The target is a glyoxalase/bleomycin resistance protein/dioxygenase from the bacterium Limnobacter, and the binder is an antibody Fv made of a heavy (VH) and a light (VL) variable domain.

Target sequence: MTEPIMKRPEIMCSYLNFDGNCEEAMAAYADALDGELECCMYFEGSDAENHVPDHWHGKVLHAQLKIGPWTLMACDAPPGMYTKPQGMHVQITVDNAADAEKIYAALSKGGTVTMKLERTFWAERFGMWVDRFGIPWMINFQGDVQ

Starting design, VH and VL: VH: QVQLKQSDAELVKPGASVKISCKASGYTFPNPSAHWVKQKPEQGLDWIGYIYSSGILVKYNEKFKDKVTLTADKSSSTASMHLNSLTSEDSAVYFCKRTFWNFEYWGQGTTLTVSS VL: DILMTQSHKFMSTSVGDRVSITCKASQDIRRELAWYQQKPGRSPKVLIYSASKRHTGVPDRFTGSGSGTDFTLTISNVQSEDLTDYFCQQSFSFALTFGVGTKLELK

Structure prediction before any mutation:
Amino acid sequence: MTEPIMKRPEIMCSYLNFDGNCEEAMAAYADALDGELECCMYFEGSDAENHVPDHWHGKVLHAQLKIGPWTLMACDAPPGMYTKPQGMHVQITVDNAADAEKIYAALSKGGTVTMKLERTFWAERFGMWVDRFGIPWMINFQGDVQ
Amino acid sequence: QVQLKQSDAELVKPGASVKISCKASGYTFPNPSAHWVKQKPEQGLDWIGYIYSSGILVKYNEKFKDKVTLTADKSSSTASMHLNSLTSEDSAVYFCKRTFWNFEYWGQGTTLTVSS
Amino acid sequence: DILMTQSHKFMSTSVGDRVSITCKASQDIRRELAWYQQKPGRSPKVLIYSASKRHTGVPDRFTGSGSGTDFTLTISNVQSEDLTDYFCQQSFSFALTFGVGTKLELK
Repeated sequence: MTEPIMKRPEIMCSYLNFDGNCEEAMAAYADALDGELECCMYFEGSDAENHVPDHWHGKVLHAQLKIGPWTLMACDAPPGMYTKPQGMHVQITVDNAADAEKIYAALSKGGTVTMKLERTFWAERFGMWVDRFGIPWMINFQGDVQ
Repeated sequence: QVQLKQSDAELVKPGASVKISCKASGYTFPNPSAHWVKQKPEQGLDWIGYIYSSGILVKYNEKFKDKVTLTADKSSSTASMHLNSLTSEDSAVYFCKRTFWNFEYWGQGTTLTVSS
Repeated sequence: DILMTQSHKFMSTSVGDRVSITCKASQDIRRELAWYQQKPGRSPKVLIYSASKRHTGVPDRFTGSGSGTDFTLTISNVQSEDLTDYFCQQSFSFALTFGVGTKLELK
């Protein structure tokens, strides 16, 4: 009872790295998830400009995507610093099958399905994929299973 | 320091088309989106849609989907709204709004009057 | 579409008073609610975003509260320049929607 209550973070979200296609990817996510790009800052004109080659100046230093109350952040990793994301997924939970199918179709297009969207023992719809930009996703619609 | 300058008031005939522009100045970085809002006298505000500054992403309010086309030119920092097949119901003040992080900027508004 | 309802079109107050303006959403919008001020002939000005966060340069006398469906803008120590229109706007889902507004008037 005598310890102070710690403040919660103002925000906690994934920060995605891309290999030069961050703007296209984040726009595609905004479209598929009914979101908005709030911020897109480029290397050109920033303090980081001199730390990347000229052909990287048009790439994204920082982008922020808002989807209702949720946020994703991202950038284009400087040349030589990109590592394909592994051992993690951006997780989506929806409350109906139609939304699960729509988002799955939109975001898995051109990518690799690692678990087909279908019924499991824990969910009426569950699927996993790596999208065409290299980001791993999963989507869950629990519904009335069990 | 950041300013959104909208094009001047317009008086047009029914059936015509019009373009309302919104130009940003004072930015050191591109603005990612522009929103458009319609306000009729003594009425509420209607959100028309938004466009990402590169033009790659556009979202429309369904009630305006057949009336409005949004475009953007990143190199000139200008967003534009085209309204077609004008009627008296389109007479209103139209605002552009742009955001950057937690900053929000509004244009001064453009009054459109559709009169026969 | 999410309907945003401001039950009072007009509210009367005096300079120095405390007044609360309400806004109700037709569904849970969590904290995705902004409050705007608009003076006649001017463009809207954001006061509050994320239900309770004051926008840059907004005086401390403006406070926002609520979450879910019920939201309140409170103006403490009302000033003469505060006697104008206020409306809420949800950003939880497209299409973005606004309340019809509440006009704050001198008693």

Residues are numbered sequentially along each chain, not by an antibody numbering scheme. All structures here are modelled, and each effect on binding is a computational verdict drawn from how a structure prediction model rates the interface, not a laboratory measurement.

In the starting design, VH covers most of the site. Its CDR-H2 lies along the target's helical residues: Ile56 packs against Ala27, Leu57 against Ala30 and Asp31, and Lys59 forms salt bridges with Asp31 and Asp34. Tyr52 reaches Glu23, Leu37 and Cys40. From CDR-H3, Phe100 and Trp101 cover the target's strand residues around Met41. VL holds the other edge, where Arg30 and Phe92 rest on Pro69, Phe94 sits over Asp34 and Gly35, and Glu32 and Lys53 pair with the target's Lys66 and Glu10. The site therefore mixes greasy strand surface with a scatter of acidic side chains.

The first variant carries p.Phe94Trp in CDR-L3 of VL. In the template, Phe94 packs against the target's Asp34 and Gly35. The mutation is disfavored by the calculation, so the template stays as it is. Trp94 is not placed with any confidence in the model, and the phenyl ring's contacts have no dependable replacement. Tryptophan is the larger side chain, and the space beside Asp34 and Gly35 may not accommodate it well.

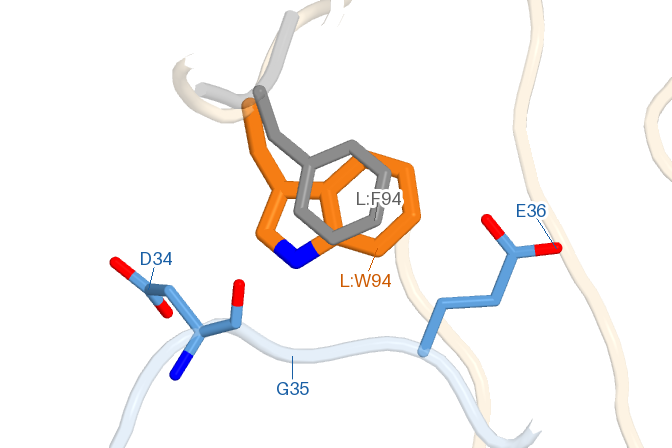
Close-up of p.Phe94Trp in VL, with the old side chain in gray, the new one in orange and the target's Asp34, Gly35 and Glu36 in blue. Dashes in these pictures mark polar contacts in a single prediction; the text follows the consensus of the predictions, so the two can differ.

The next variant makes the opposite exchange in CDR-H3 of VH: p.Trp101Phe. Trp101 packs against Cys39, Met41 and His62 of the target. Computed binding is essentially unchanged, and the mutation is not carried forward. Phe101 keeps Cys39 and picks up Gln64 but gives up Met41 and His62, while VH Tyr52 loses its packing on Glu23. An aromatic ring remains over the strand surface in both cases, which may be why the smaller side chain costs so little.

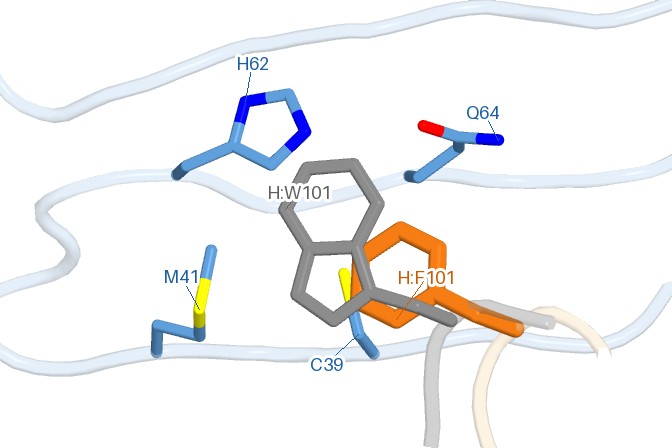
Close-up of p.Trp101Phe in VH, with the target's Cys39, Met41, His62 and Gln64.

In CDR-H2 of VH, p.Leu57Gln replaces a nonpolar side chain with a polar one of similar length. Leu57 packs against Ala30 and Asp31. The mutation is predicted to be advantageous, and it joins the template. Gln57 packs on Ala27 and Ala30, and its side chain also hydrogen-bonds to Asp31 and to the backbone of Gly35 and Leu37. Nearby, VH Pro30 gains packing on Met41 and Asn31 pairs backbone to backbone with Cys40, although Lys59 loses its salt bridge with Asp31. The likely benefit is that an amide can form hydrogen bonds that leucine cannot.

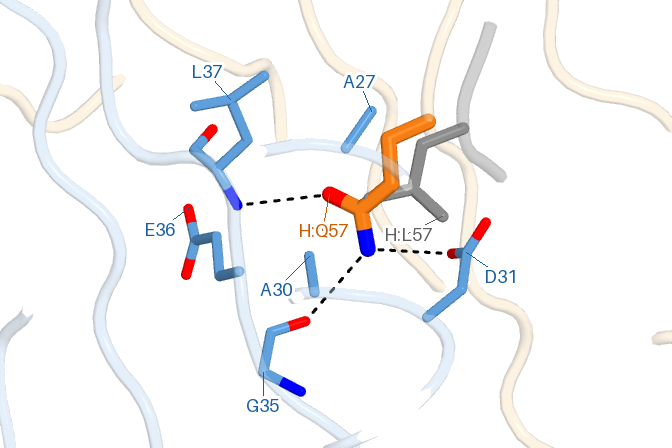
Close-up of p.Leu57Gln in VH, with the target's Ala27, Ala30, Asp31, Gly35, Glu36 and Leu37.

Attention moves to CDR-H1 of VH with p.Pro32Ser. Pro32 makes only light contact with the target's Glu38 and Cys39. Computed binding goes down, and the template keeps its proline. Ser32 grazes Glu38 alone. The neighboring Ser33 gains a hydrogen bond to the backbone of Leu37, but Phe29 loses its packing on Met41 and Gly45, and Tyr50 loses its own hydrogen bond to the Leu37 backbone. Since residue 32 touches so little itself, the cost probably comes through these neighbors.

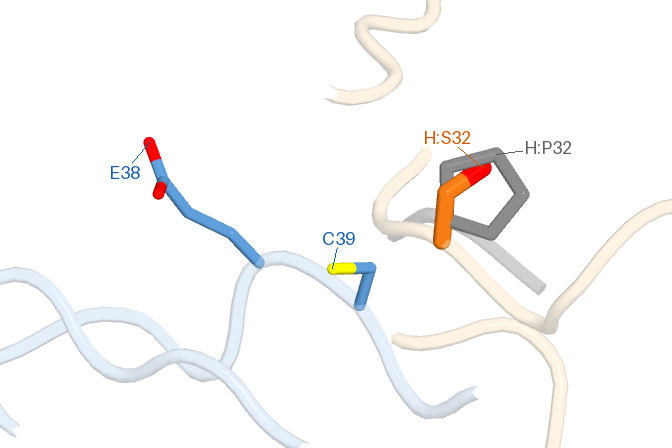
Close-up of p.Pro32Ser in VH, with the target's Glu38 and Cys39.

Also in CDR-H1, the variant p.Thr28Leu alters a VH residue that has no lasting contact with the target. The change is expected to hurt, and Thr28 is retained. Leu28 does not reach the target either. What differs is nearby: Phe29 no longer packs on Gly45, and Asn31 loses its backbone pairing with Cys40. The contacts suggest an indirect effect but do not show how the leucine causes it.

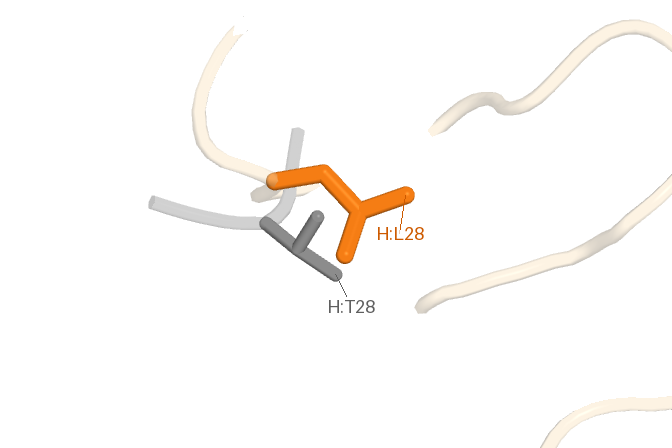
Close-up of p.Thr28Leu in VH, where no target residue is close enough to be drawn.

Three VL mutations arrive together: p.Arg30Ser/p.Ser93Ile/p.Phe94Tyr. Arg30 packs against Pro69 and Trp70, Ser93 only brushes Asp34, and Phe94 covers Asp34, Gly35 and Glu36. The combination is predicted to diminish binding, so none of the three is kept. Tyr94 holds all of its predecessor's packing and adds a hydrogen bond to Glu36. Ile93 still just brushes Asp34, whereas Ser30 keeps only a faint touch on Pro69. The shorter side chain at position 30 is a plausible weak point, but the three effects cannot be separated.

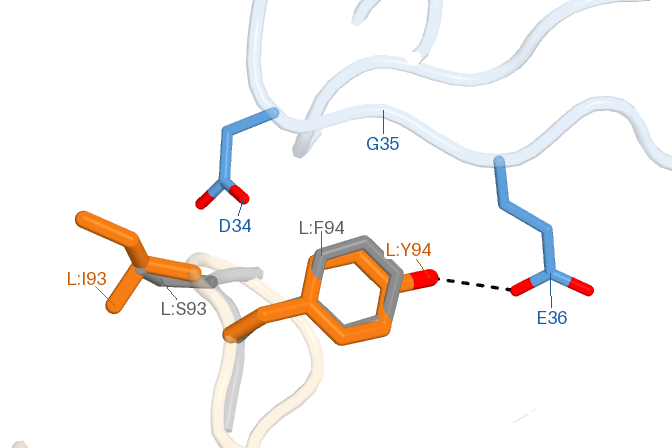
Close-up of p.Ser93Ile and p.Phe94Tyr in VL, with the target's Asp34, Gly35 and Glu36.

Another triple variant spans both chains: p.Tyr52Thr/p.Trp101Phe in VH with p.Arg30Phe in VL. In the template, Tyr52 packs on Leu37, Cys39 and Cys40 and hydrogen-bonds to Tyr42 and the Cys40 backbone. Trp101 packs on Met41, and Arg30 on Pro69 and Trp70. The calculation favors the set, and all three mutations enter the template. Thr52 retains only Leu37, Phe101 moves to Ile11 and Gln64, and Phe30 packs on Pro69. VH Phe100 gains Glu38 and Gln64. Less bulk at position 52 may let the surrounding residues settle differently, though the credit belongs to the set as a whole.

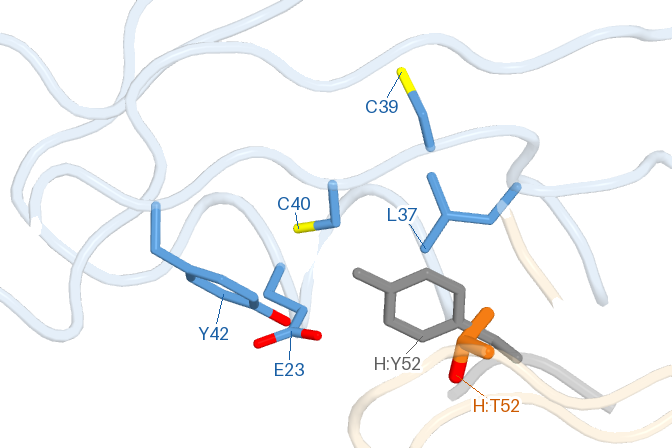
Close-up of p.Tyr52Thr in VH, with the target's Glu23, Leu37, Cys39, Cys40 and Tyr42.

Position 52 of VH changes again, this time alone, in p.Thr52Trp. Thr52 packs only on Leu37. The mutation is predicted to be damaging, and the threonine stays. Trp52 actually touches more of the target, reaching Leu37, Glu38, Cys39 and Cys40, and Lys59 regains a salt bridge with Asp31. Against that, Asn31 loses its hydrogen bond to the Cys40 backbone, and Ser33 loses its backbone pairing with Glu38. The large ring may gain its packing at the expense of these polar contacts.

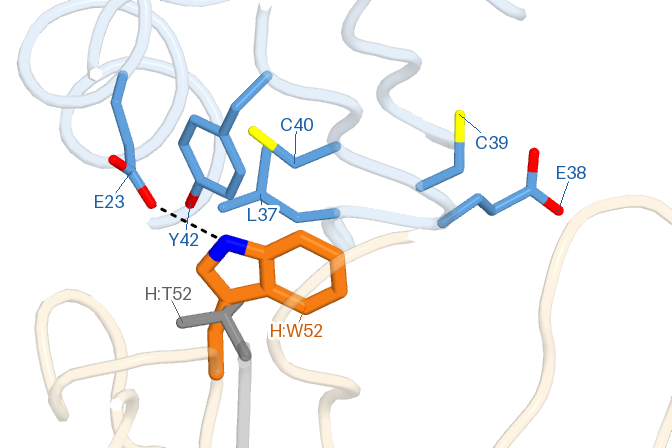
Close-up of p.Thr52Trp in VH, with the target's Glu23, Leu37, Glu38, Cys39, Cys40 and Tyr42.

The same VH residue is then tested as leucine, p.Thr52Leu, again starting from a threonine that packs on Leu37. A large drop in computed binding follows, and Thr52 remains in place. Leu52 also packs on Leu37, so the direct contact hardly changes. As with tryptophan, the Asn31 hydrogen bond to the Cys40 backbone and the Ser33 pairing with Glu38 disappear. Both replacements are bulkier and less polar than threonine, which may disturb this part of the interface, but the contacts do not explain why leucine fares so badly.

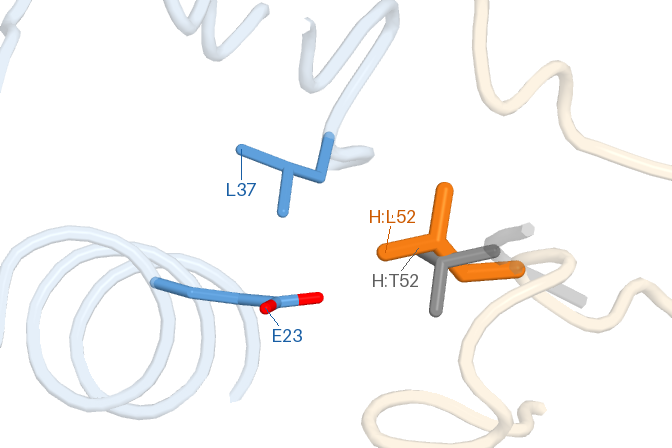
Close-up of p.Thr52Leu in VH, with the target's Glu23 and Leu37.

Further along CDR-H2, p.Ile56Leu swaps one nonpolar VH side chain for another of the same size. Ile56 packs on Glu23, Glu24 and Ala27. Predicted binding falls, and isoleucine is kept. Leu56 still covers Glu23 and Ala27 but lets go of Glu24. Elsewhere, Phe29 loses Gly45, Asn31 its hydrogen bond to the Cys40 backbone, and Phe100 its packing on Glu38. Size and polarity barely change, so the different branching of the side chain may matter here.

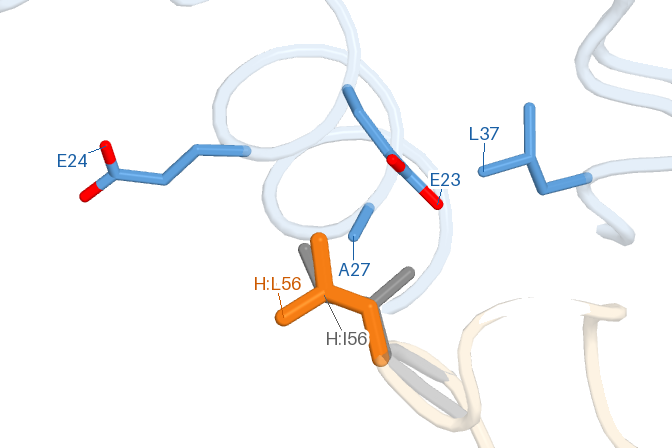
Close-up of p.Ile56Leu in VH, with the target's Glu23, Glu24, Ala27 and Leu37.

A broader variant combines p.Ile56Ser/p.Phe100Arg in VH with p.Phe92Met in VL. Ile56 makes the contacts just described, Phe100 packs on Glu38, Cys39 and Gln64, and Phe92 on Gly68 and Pro69. Binding is predicted to suffer heavily, and the template is unchanged. Ser56 hydrogen-bonds to Glu23 but loses Glu24 and Ala27, Arg100 finds no stable partner on the target, and Met92 keeps only Pro69. Nonpolar packing shrinks at all three positions, a reasonable explanation for the loss, but the individual shares are unknown.

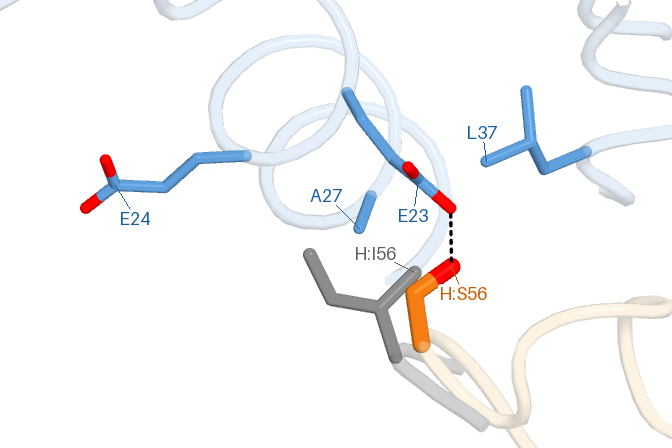
Close-up of p.Ile56Ser in VH, with the target's Glu23, Glu24, Ala27 and Leu37.

Two of those positions return in p.Phe100His/p.Phe101Leu in VH with p.Phe92Leu in VL. Phe100 and Phe92 start from the same contacts as before, and Phe101 packs on Ile11 and Gln64. The set is disfavored by the calculation, and all three phenylalanines stay. His100 has no settled contact with the target, and Leu101 merely skims Cys39 and Gln64, while Leu92 still packs on Gly68 and Pro69. The visible losses lie in CDR-H3, where aromatic packing has thinned, though the variant does not isolate either mutation.

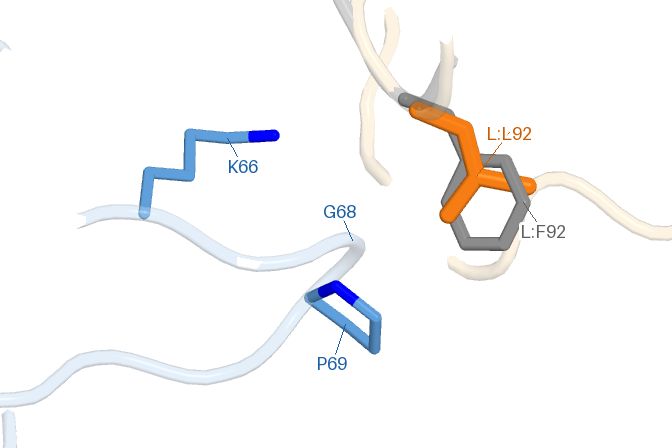
Close-up of p.Phe92Leu in VL, with the target's Lys66, Gly68 and Pro69.

In CDR-L3 of VL, p.Leu96Tyr changes a residue that has no steady contact with the target. The mutation is predicted to boost binding, and the template takes it up. Tyr96 forms a hydrogen bond to Glu36. Gln57 in VH regains packing on Ala30 but loses its hydrogen bonds to the backbone of Gly35 and Leu37, and Phe29 loses Gly45. The likely gain is a polar partner for an acidic side chain, which leucine could not supply.

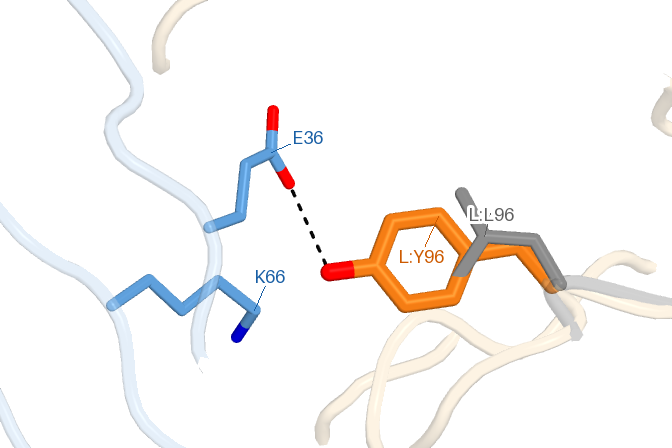
Close-up of p.Leu96Tyr in VL, with the target's Glu36 and Lys66.

Back in CDR-H2 of VH, p.Gln57Val removes the amide introduced earlier. In the current template, Gln57 packs on Ala30 and hydrogen-bonds to Asp31. The mutation is predicted to be tolerated, with no real change in binding, and glutamine is kept. Val57 packs on Ala27 instead, Asn31 gains Tyr42, and Phe100 loses Gln64. With its two hydrogen bonds to the target backbone already gone, glutamine may have less advantage to lose than it had when it replaced leucine.

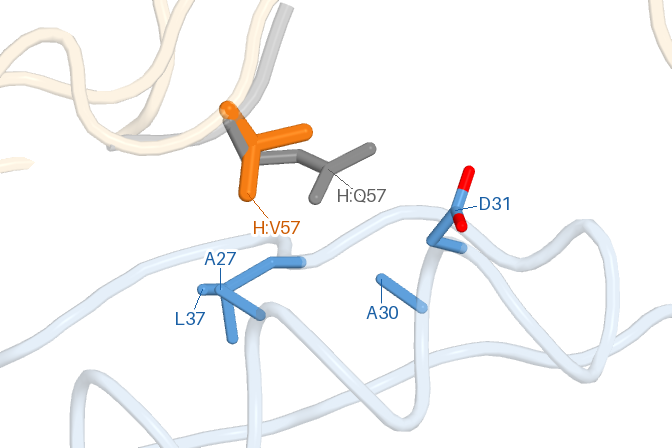
Close-up of p.Gln57Val in VH, with the target's Ala27, Ala30, Asp31 and Leu37.

The variant p.Arg31Lys in CDR-L1 of VL exchanges one positively charged side chain for another. Arg31 has no lasting contact with the target. Computed binding holds level, and the arginine remains. Lys31 makes no steady contact either, so a neutral result fits both the conserved charge and the distance from the target.

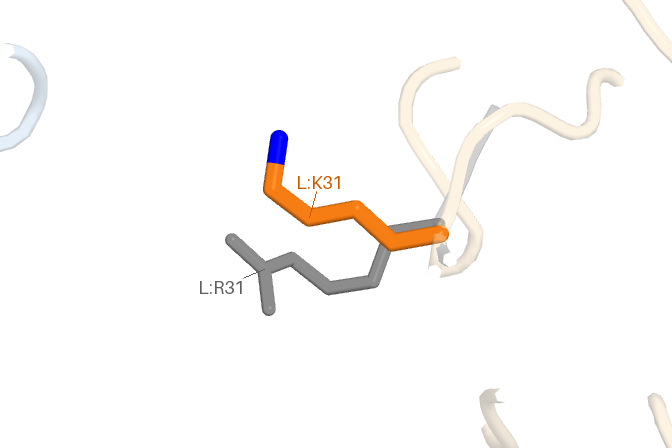
Close-up of p.Arg31Lys in VL, where no target residue is close enough to be drawn.

The best design overall is therefore the template that gained p.Leu96Tyr. It carries Thr52, Gln57 and Phe101 in VH and Phe30 and Tyr96 in VL, and its predicted binding is far better than that of the starting design.

Final design, VH and VL: VH: QVQLKQSDAELVKPGASVKISCKASGYTFPNPSAHWVKQKPEQGLDWIGYITSSGIQVKYNEKFKDKVTLTADKSSSTASMHLNSLTSEDSAVYFCKRTFFNFEYWGQGTTLTVSS VL: DILMTQSHKFMSTSVGDRVSITCKASQDIFRELAWYQQKPGRSPKVLIYSASKRHTGVPDRFTGSGSGTDFTLTISNVQSEDLTDYFCQQSFSFAYTFGVGTKLELK

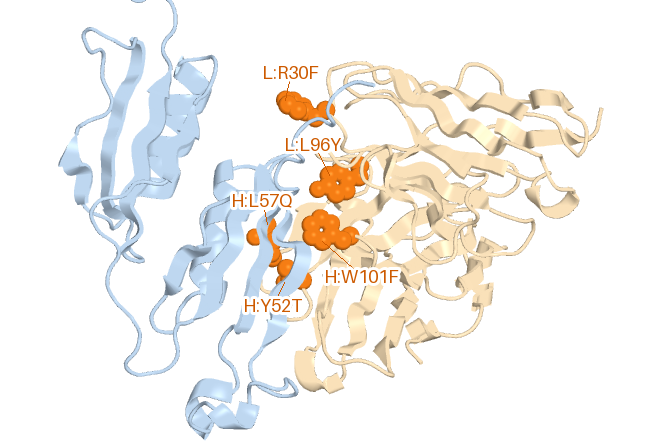
The whole final complex, with the target in pale blue, the binder in pale orange and the side chains that differ from the starting design as orange spheres.

Taken together, the predictions favor a binder that lays aromatic and nonpolar side chains on the strand surface and meets the acidic residues with polar or positively charged partners. In VH, position 52 calls for a small, polar threonine; tryptophan and leucine both do worse, even where they keep or add contact. Position 56 favors isoleucine over leucine against Glu23, Glu24 and Ala27. Position 57 prefers glutamine to leucine, although valine later does about as well. Phenylalanine suits positions 100 and 101, with the caution that their polar or smaller replacements were tested only in combinations; tryptophan at 101 performs much like phenylalanine. Pro32 and Thr28 are best left alone, despite touching the target little or not at all.

In VL, Tyr96 answers Glu36, and Phe94 is preferred to tryptophan beside Asp34 and Gly35. Phe30 and Phe92 cover the Pro69 edge, but the evidence for each comes only from grouped mutations. The charged pairs, VH Lys59 with Asp34, VL Glu32 with Lys66 and VL Lys53 with Glu10, persist in the final model and are sensible to preserve, though none was tested by mutation. What to avoid is extra bulk at VH 52 or VL 94, and any assumption that more contacts mean better predicted binding.